Target, pyruvate formate-lyase-activating enzyme from Bacillota: MTVKGRIHSVETFGTVDGPGIRYVIFFQGCPLRCKFCHNRDTWNLSDGKEMSVDDLVEDIKKYIPFIKASGGGVTISGGEPTMQPEFLLSLLKELKKLHIHTCLDTSGFISSHMNIEEMLKYIDLVLLDLKHIGPDEHKDLTGVDNSRILSFAKSLDHKNIPIWIRHVVIPTITDEEESLRALAEFVLTLKSVKKVDLLPYHSMGKFKWKEYSSSYPLEGIPDASEEDIAKARMIFDKYSKYILTA

Starting nanobody, numbered sequentially along the chain: QVQLQESGGGLVQAGESLRLSCAASGGTSSINTMGWFRQAPGKEREFVASISWSGSTTYAMDFVKGRFTISRDNSKNTLYLQMNSLKPEDTAVYYCAAIVRVPRGDYIDASLYWGQGTQVTVSS

Predicted structure:
């Protein structure tokens, strides 16, 4: 008998969600309401597909020759994986029994039902989304302020859990110099941060908003250009020594 | 079921090139991922490079970076490995592998298939 949960989808050839080739699982359920969400169909925990941990593990095993040999592993992403705490923890434990590298892709807005200390025993890397360093701006952009998210980042650092920071560069919203400076200064306080990814905003997810008969909140905001990313990188580099990727 | 047939191996001198082919037949419309592995005498099979079937995304190990290029021809269901600047340490049996993935309602049914291998020998 095994624990069951709900997933949106899997991506079996992920190259940008951690090192190497990754099997990426997109969990259903998210407490955030990001204005630029590419996967708003992950918001409702009751949607998606029911799967057991055993079923996922059996599927993952078929990819082991590709993912382990490339220095890859499994990345657990989606909406917010900690909204299914028993399913998440059970899956992490099974992956570690198989000596598979585990990566958690999280908003940092950890469910109050998640045993954070226990979960972190089974995680090799965290991809942490810092969507805006300003608390009011973060709440406007995502529906929640960032205080608990920044606290989570500090707790990861205290436990020496490796972190990759992700920040989406949205023209006029997340790309102001003062905002990027404050972000870089915060990241510098974290010794466990190994990489900072400045990711370009793109509007490709607005099809899903239209499928739900909803207006897209960032209508009229252009996709981030190569110039927008280069400028953001230059600003961030003034205050950081980490390798940045576009 | 899917069958994989490698070809293009042989004996070459150090510095020369070879192009390996892997022809896929049978239920090929559901191929998700293909890749090349190699096994030298007395060693474990090791990953060389792979390509996503649907998206042209590639990944290759550092020991072949800049020398080997993986590619595919969708019209022929054929995977290629272009091997340039060959070294004696590249001597191995090269295997093609494929992951076939079939959706079934709420389940994903995946299977791993291997070819028979093709010998590459690089003399100094």
């Amino acid at each position: 008998m095994t624990v069951k949960g709900r997933i949106h989808s899997v991506e079996t050839f992920g190259t940008v969600d951690g090192p190497g080739i990754r099997y990426v699982i997109f969990f259903q359920g998210c407490p955030l309401r990001c204005k630029f969400c590419h996967n708003r169909d992950t918001w409702n925990l009751s949607d998606g597909k029911e799967m057991s941990v055993d079923d996922l593990v059996e599927d993952i095993k078929k990819y082991i020759p590709f993912i382990k040999a490339s220095g890859g592993g499994v990345t657990i992403s989606g909406g917010e994986p900690t909204m299914q705490p028993e399913f998440l923890l059970s899956l992490l434990k099974e992956l570690k029994k198989l000596h598979i590298h585990t990566c958690l892709d999280t908003s940092g807005f950890i469910s109050s039902h998640m045993n954070i200390e226990e979960m972190l025993k089974y995680i090799d890397l965290v991809l942490l989304d810092l969507k805006h360093i300003g608390p009011d701006e973060h709440k406007d952009l995502t529906g929640v302020d960032n205080s608990r998210i920044l606290s989570f980042a500090k707790s990861l650092d205290h436990k020496n859990i490796p972190i990759w920071i992700r920040h989406v560069v949205i023209p006029t919203i997340t790309d102001e110099e003062e905002s990027l400076r404050a972000l870089a200064e915060f990241v510098l306080t974290l010794k466990s941060v190994k990489k900072v990814d400045l990711l370009p905003y793109h509007s490709m997810g607005k099809f899903k908003w239209k499928e739900y008969s909803s207006s897209y909140p960032l209508e009229g905001i252009p996709d981030a250009s190569e110039e927008d990313i280069a400028k953001a990188r230059m600003i961030f580099d003034k205050y950081s020594k980490y390798i940045l990727t576009a | 079921q899917v069958q994989l047939q490698e070809s293009g191996g042989g004996l070459v001198q150090a510095g020369e090139s070879l192009r390996l082919s892997c022809a896929a037949s049978g239920g090929t419309s559901s191929i998700n991922t293909m890749g090349w592995f190699r096994q030298a005498p007395g060693k474990e099979r090791e990953f060389v490079a792979s390509i996503s079937w649907s998206g042209s995304t590639t990944y290759a190990m550092d020991f072949v970076k800049g020398r080997f290029t993986i590619s595919r021809d969708n019209s022929k269901n054929t995977l290629y490995l272009q091997m340039n600047s060959l070294k004696p340490e590249d001597t191995a049996v090269y295997y093609c592998a494929a992951i076939v993935r079939v959706p079934r309602g709420d389940y994903i049914d995946a299977s791993l298939y291997w070819g028979q291998g093709t010998q590459v020998t690089v003399s100094s």

The site comprised a helical stretch of the target (D59, K62, Y63, P65, F66, A69, S70) and nearby loop residues (T12, F13, I21). All three CDRs contacted it, as did framework residues including the binder's F37 and F47. All structures and binding effects were computational predictions, not laboratory measurements. Each trial modified the reference, the best design up to that point, initially the starting nanobody.

In trial 1, the T33W+Y59E variant was predicted to recognize the target less well. Binder T33 had packed against target F13 and F66, while Y59 lay on G20, I21 and S70 and hydrogen-bonded to the S70 backbone. The variant could not be placed reliably. Tryptophan may have crowded the phenylalanines, or glutamate may have substituted poorly for a packing ring.

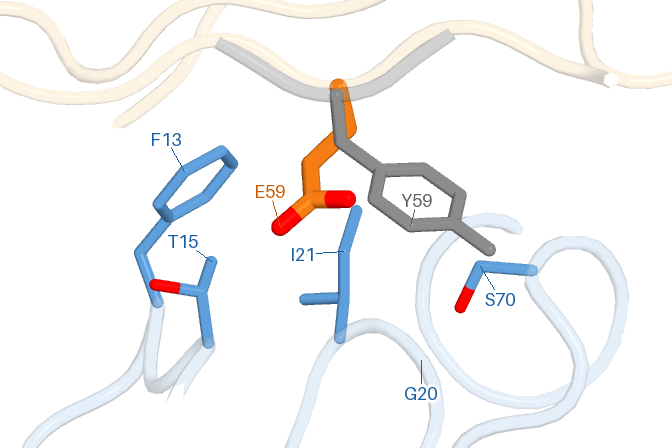
Y59E overlaid on the earlier pose near target G20, I21 and S70, with the old side chain gray, the new one orange and target residues blue. These views use one predicted model apiece and draw its polar contacts as dashes; the description keeps to bonds found in a majority of the models.

With S50F+A110E, in trial 2, the binder was expected to bind much less tightly. Its S50 had rested on target F66, and the A110 backbone had hydrogen-bonded to target K62. No dependable pose emerged, so any pairing of glutamate with that lysine remained speculative. Phenylalanine may have been too large for the space beside F66.

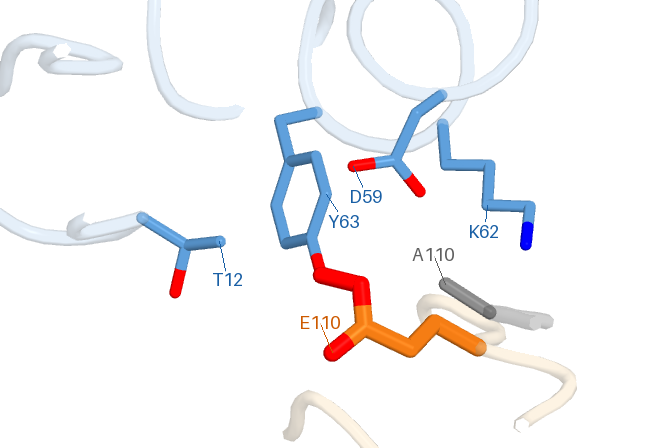
A110E near target D59, K62 and Y63.

When S52H+D106E was applied in trial 3, modelled binding weakened. Binder S52 had packed on target F13, whereas D106 only grazed target K49. Both replacements enlarged a side chain, but the variant's position was too uncertain to show whether either interfered.

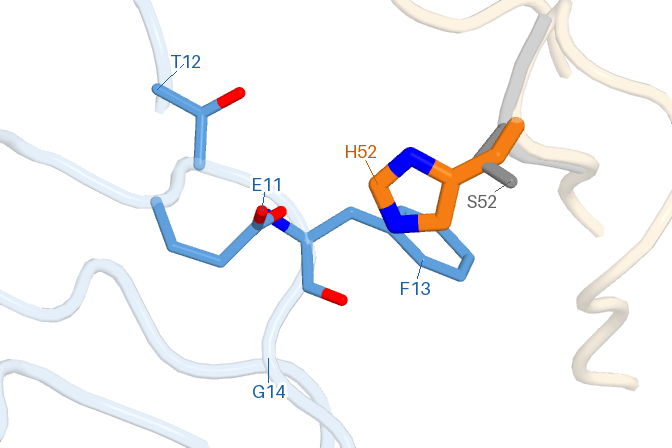
S52H overlaid on the earlier pose near target T12 and F13.

For the binder carrying G35Y+I99L, in trial 4, predicted association was strongly disfavored. Its G35 had lain at the edge of target F66, and I99 had packed against Y63 and F66. The complex was poorly defined. A ring in place of glycine could have obstructed F66, or leucine's different branching could have spoiled the fit.

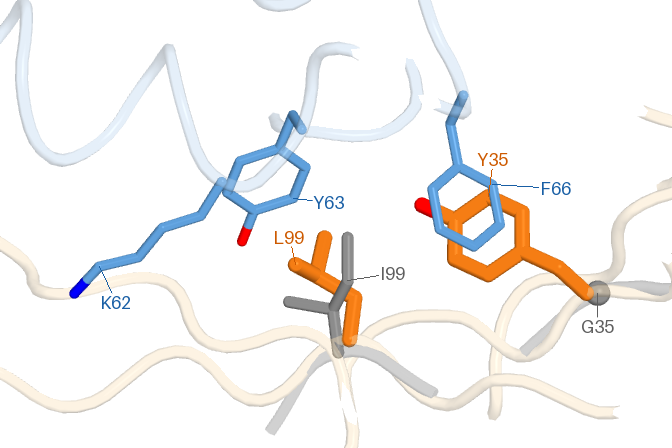
G35Y+I99L overlaid on the earlier pose near target K62, Y63 and F66.

In trial 5, S50R+I51V greatly weakened computed binding and gave no reliable pose. Binder I51 had scarcely reached target F13, but S50 had directly contacted F66. Together with trial 2, this suggested little room at position 50 for a large residue, aromatic or charged.

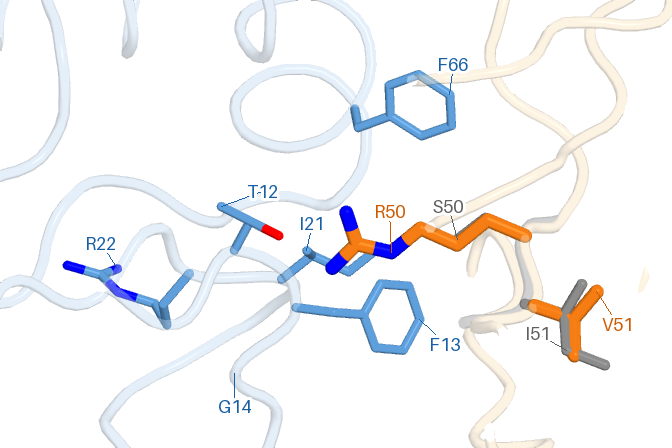
S50R+I51V overlaid on the earlier pose near target F13, I21 and F66.

Relative to the reference, Y107W+I108S seemed in trial 6 to favor predicted complex formation strongly. Binder Y107 had made no stable contact, whereas W107 packed against target I7, V10, K49, M51 and D59, a partly nonpolar patch plausibly suited to a broad indole ring. Position 108 still only brushed D59. Elsewhere, binder N32 gained a hydrogen bond to target Y63, binder Y59 reached F13, and R101 lost its packing on T12. Both replacements were carried into the new reference.

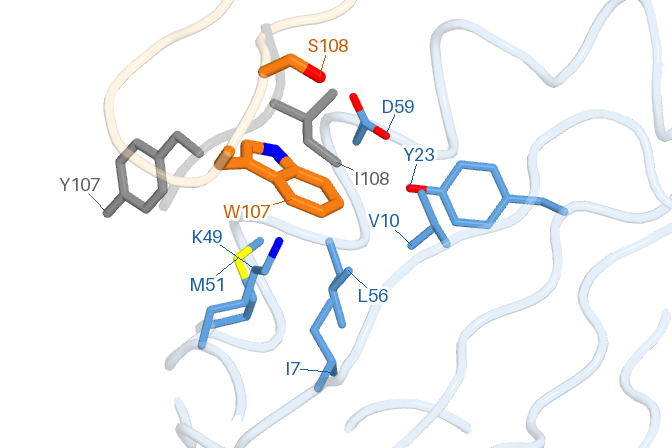
Y107W+I108S with target I7, V10, K49, M51 and D59.

In the I99V+D106E variant of trial 7, predicted recognition was far poorer. Binder V99 still packed on target Y63 and F66, although with a smaller side chain. The hydrogen bond between the binder's D106 backbone and target K49 disappeared, leaving E106 in marginal contact. Either looser packing or the lost bond could have contributed.

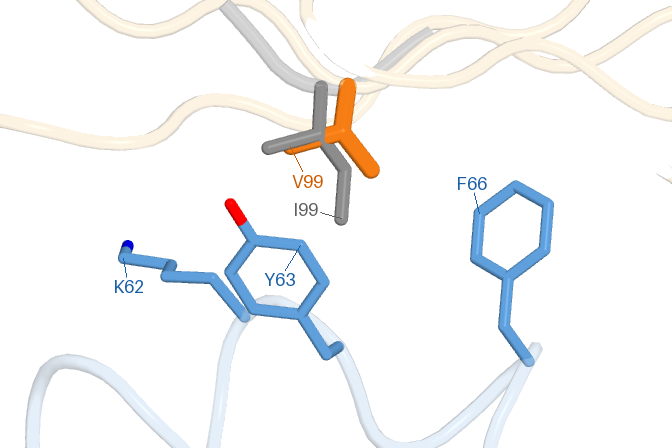
I99V with target K62, Y63 and F66.

With I51F+W107M, in trial 8, the modelled binder held the target much less tightly. Its position 51 remained peripheral to target F13. M107 preserved packing on target I7, V10 and M51 but not on K49 or D59, and added contact between binder F47 and target F66 did not compensate. Methionine may have covered the patch less well, or F51 may have disturbed CDR2.

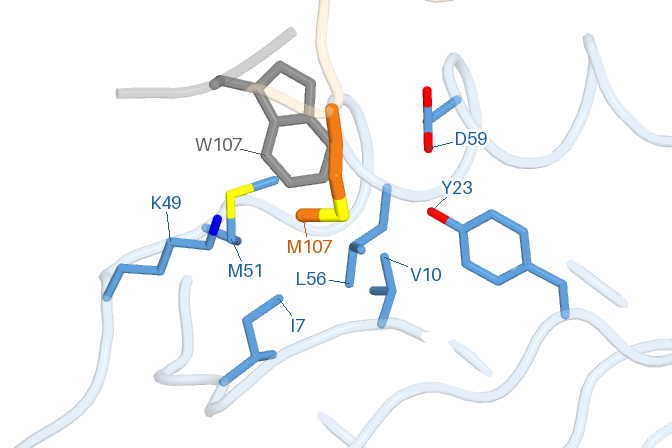
W107M near target I7, V10, K49, M51 and D59, with the old binder overlaid on the new pose.

When T58V+L112Y was applied in trial 9, the computed interaction weakened sharply. Binder T58 had only skimmed target F13, and L112 had packed on P65. The variant had no trustworthy placement. Tyrosine may have fitted the proline less well than leucine, though loss of the threonine hydroxyl could also have mattered.

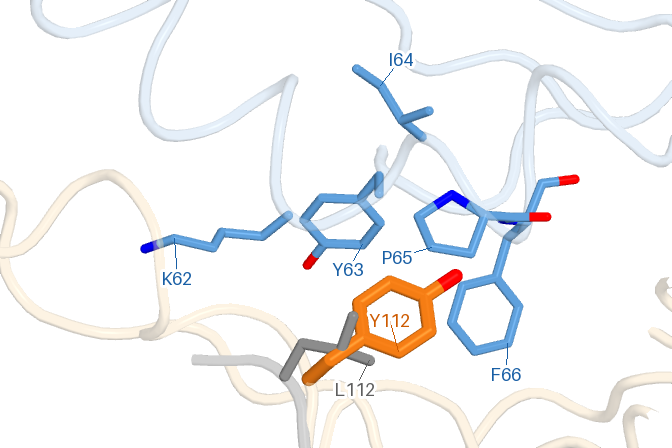
L112Y overlaid on the earlier pose near target K62, P65 and F66.

For the binder carrying T58D+A97G, in trial 10, association was predicted to be much less favorable. The nanobody adopted a different pose, with D58 against target P65 instead of near F13. Position 97 remained at the fringe of target F66. These slight original contacts did not explain the rearrangement.

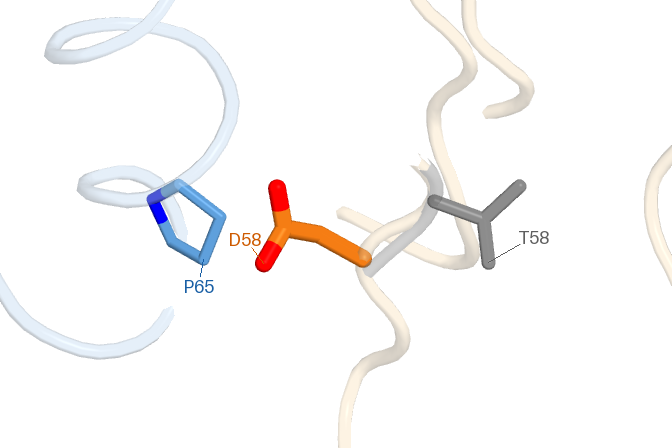
T58D near target P65, with the old binder overlaid on the new pose.

In trial 11, G35F+I99Q substantially weakened predicted binding and left the pose unresolved. As in trial 4, a ring replaced the binder glycine bordering target F66. Glutamine also put a polar amide where I99 had packed on target Y63 and F66. Crowding and lost hydrophobic contact were both plausible causes.

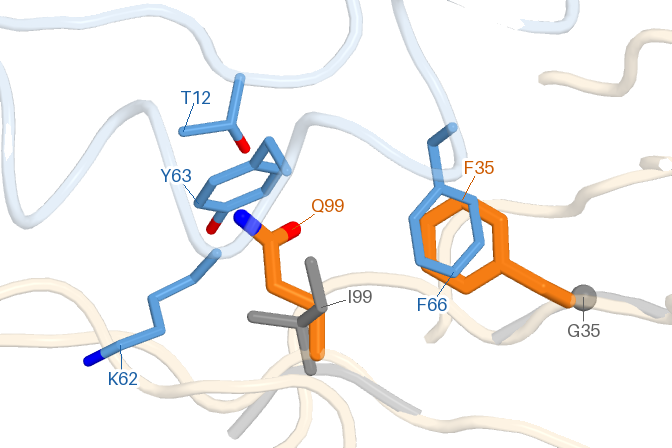
G35F+I99Q overlaid on the earlier pose near target Y63 and F66.

Relative to the reference, N32D+W107Y appeared in trial 12 to leave modelled complex formation about unchanged, and it was not retained. Binder D32 kept the hydrogen bonds to target T12 and Y63. Y107 packed only on target M51 but hydrogen-bonded to the E50 backbone, perhaps offsetting its smaller footprint. Tyrosine was thus workable alongside D32 and S108, cautioning against crediting tryptophan alone for trial 6.

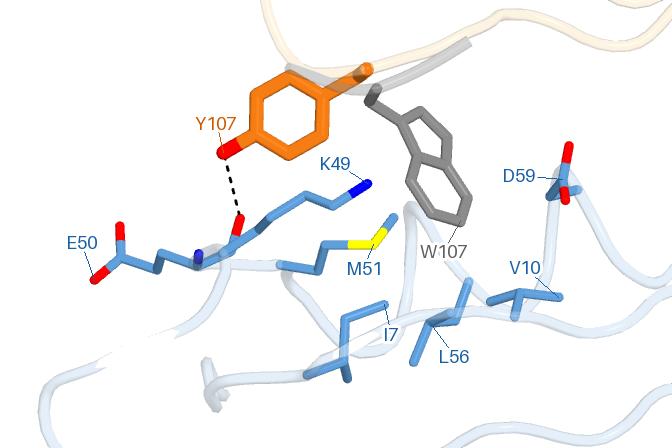
W107Y with target I7, V10, E50 and M51.

In the M34V+S52N variant of trial 13, predicted recognition was essentially intact. Binder V34 remained barely in reach of target F66, and N52 packed on F13 as serine had. The preserved contacts were consistent with tolerance of both replacements, and the reference was kept.

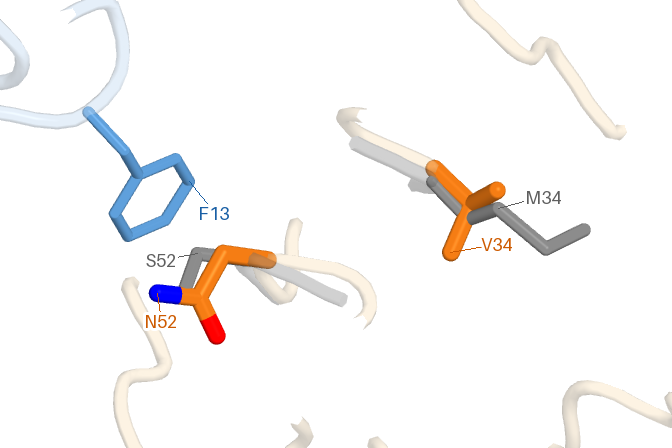
M34V+S52N with target F13.

With S108G+L112R, in trial 14, the binder was expected to bind far less tightly, and no credible pose was obtained. Its S108 had contributed little contact with target D59, but glycine could have made CDR3 more flexible. Arginine replaced the leucine on target P65 and may have brought positive charge unfavorably close to K62.

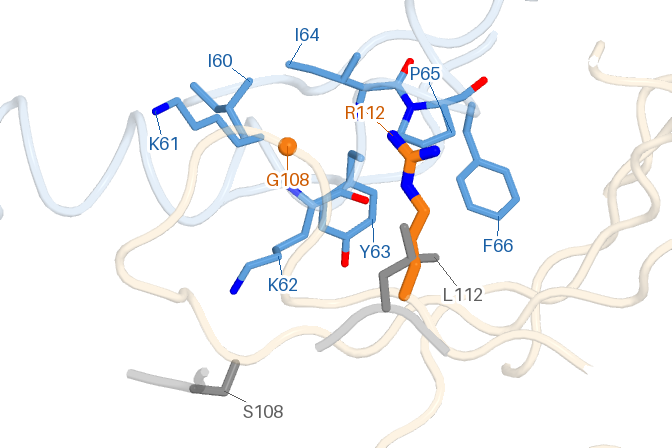
S108G+L112R overlaid on the earlier pose near target K62, P65 and F66.

When S52I+S108H was applied in trial 15, predicted binding strengthened. Binder H108 packed on target V10, D59 and Y63 and hydrogen-bonded to D59, suggesting that imidazole suited this mixed polar and nonpolar surface. I52 left target F13 and only grazed I21. The pose shifted: binder F47 gained packing on target P65 and F66, and Y59 on A69, while N32 lost its hydrogen bonds and T33 left F13. Both replacements were kept, their separate contributions unknown.

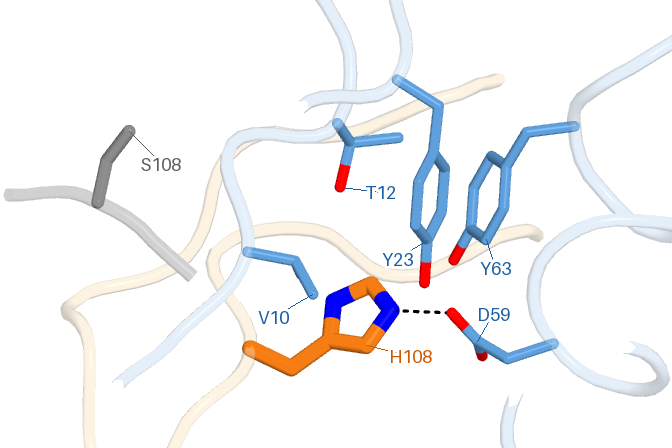
S108H near target V10, D59 and Y63, with the old binder overlaid on the new pose.

The best design carried S52I+Y107W+I108H relative to the start, with a confidently modelled interface and much better predicted binding: QVQLQESGGGLVQAGESLRLSCAASGGTSSINTMGWFRQAPGKEREFVASIIWSGSTTYAMDFVKGRFTISRDNSKNTLYLQMNSLKPEDTAVYYCAAIVRVPRGDWHDASLYWGQGTQVTVSS

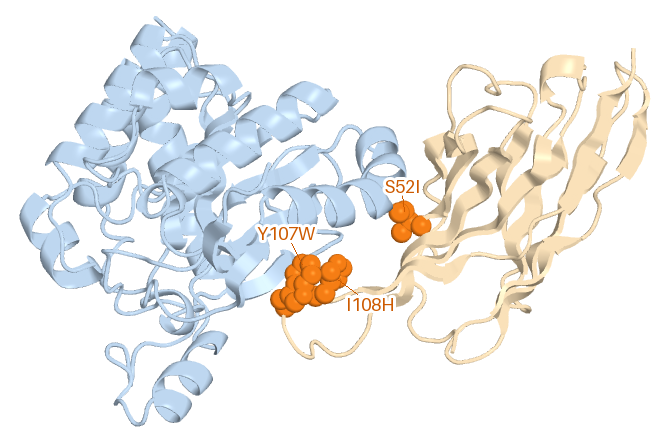
The final complex, with the target pale blue, the binder pale orange and side chains differing from the start as orange spheres.

Overall, the predictions favored covering two neighboring target surfaces. On the helix around Y63, P65 and F66, they favored aromatic binder residues at 37, 47 and 59, aliphatic I99 and L112, and small T33 and S50. Across target I7 to T12, K49, M51 and D59, they favored an aromatic at binder 107 and a hydrogen-bonding histidine at 108. In the final model, W107 also paired backbone to backbone with target V10, D106 formed a salt bridge with K49, and R104 and D109 hydrogen-bonded to V10 and T12, respectively.

The predictions argued against bulky residues at binder 33, 35 and 50, glutamate at 59 or 106, methionine at 107, glycine at 108, and the replacements tried at 51, 58, 99 and 112. Because every replacement was tested with a partner, these position-specific preferences remained inferences.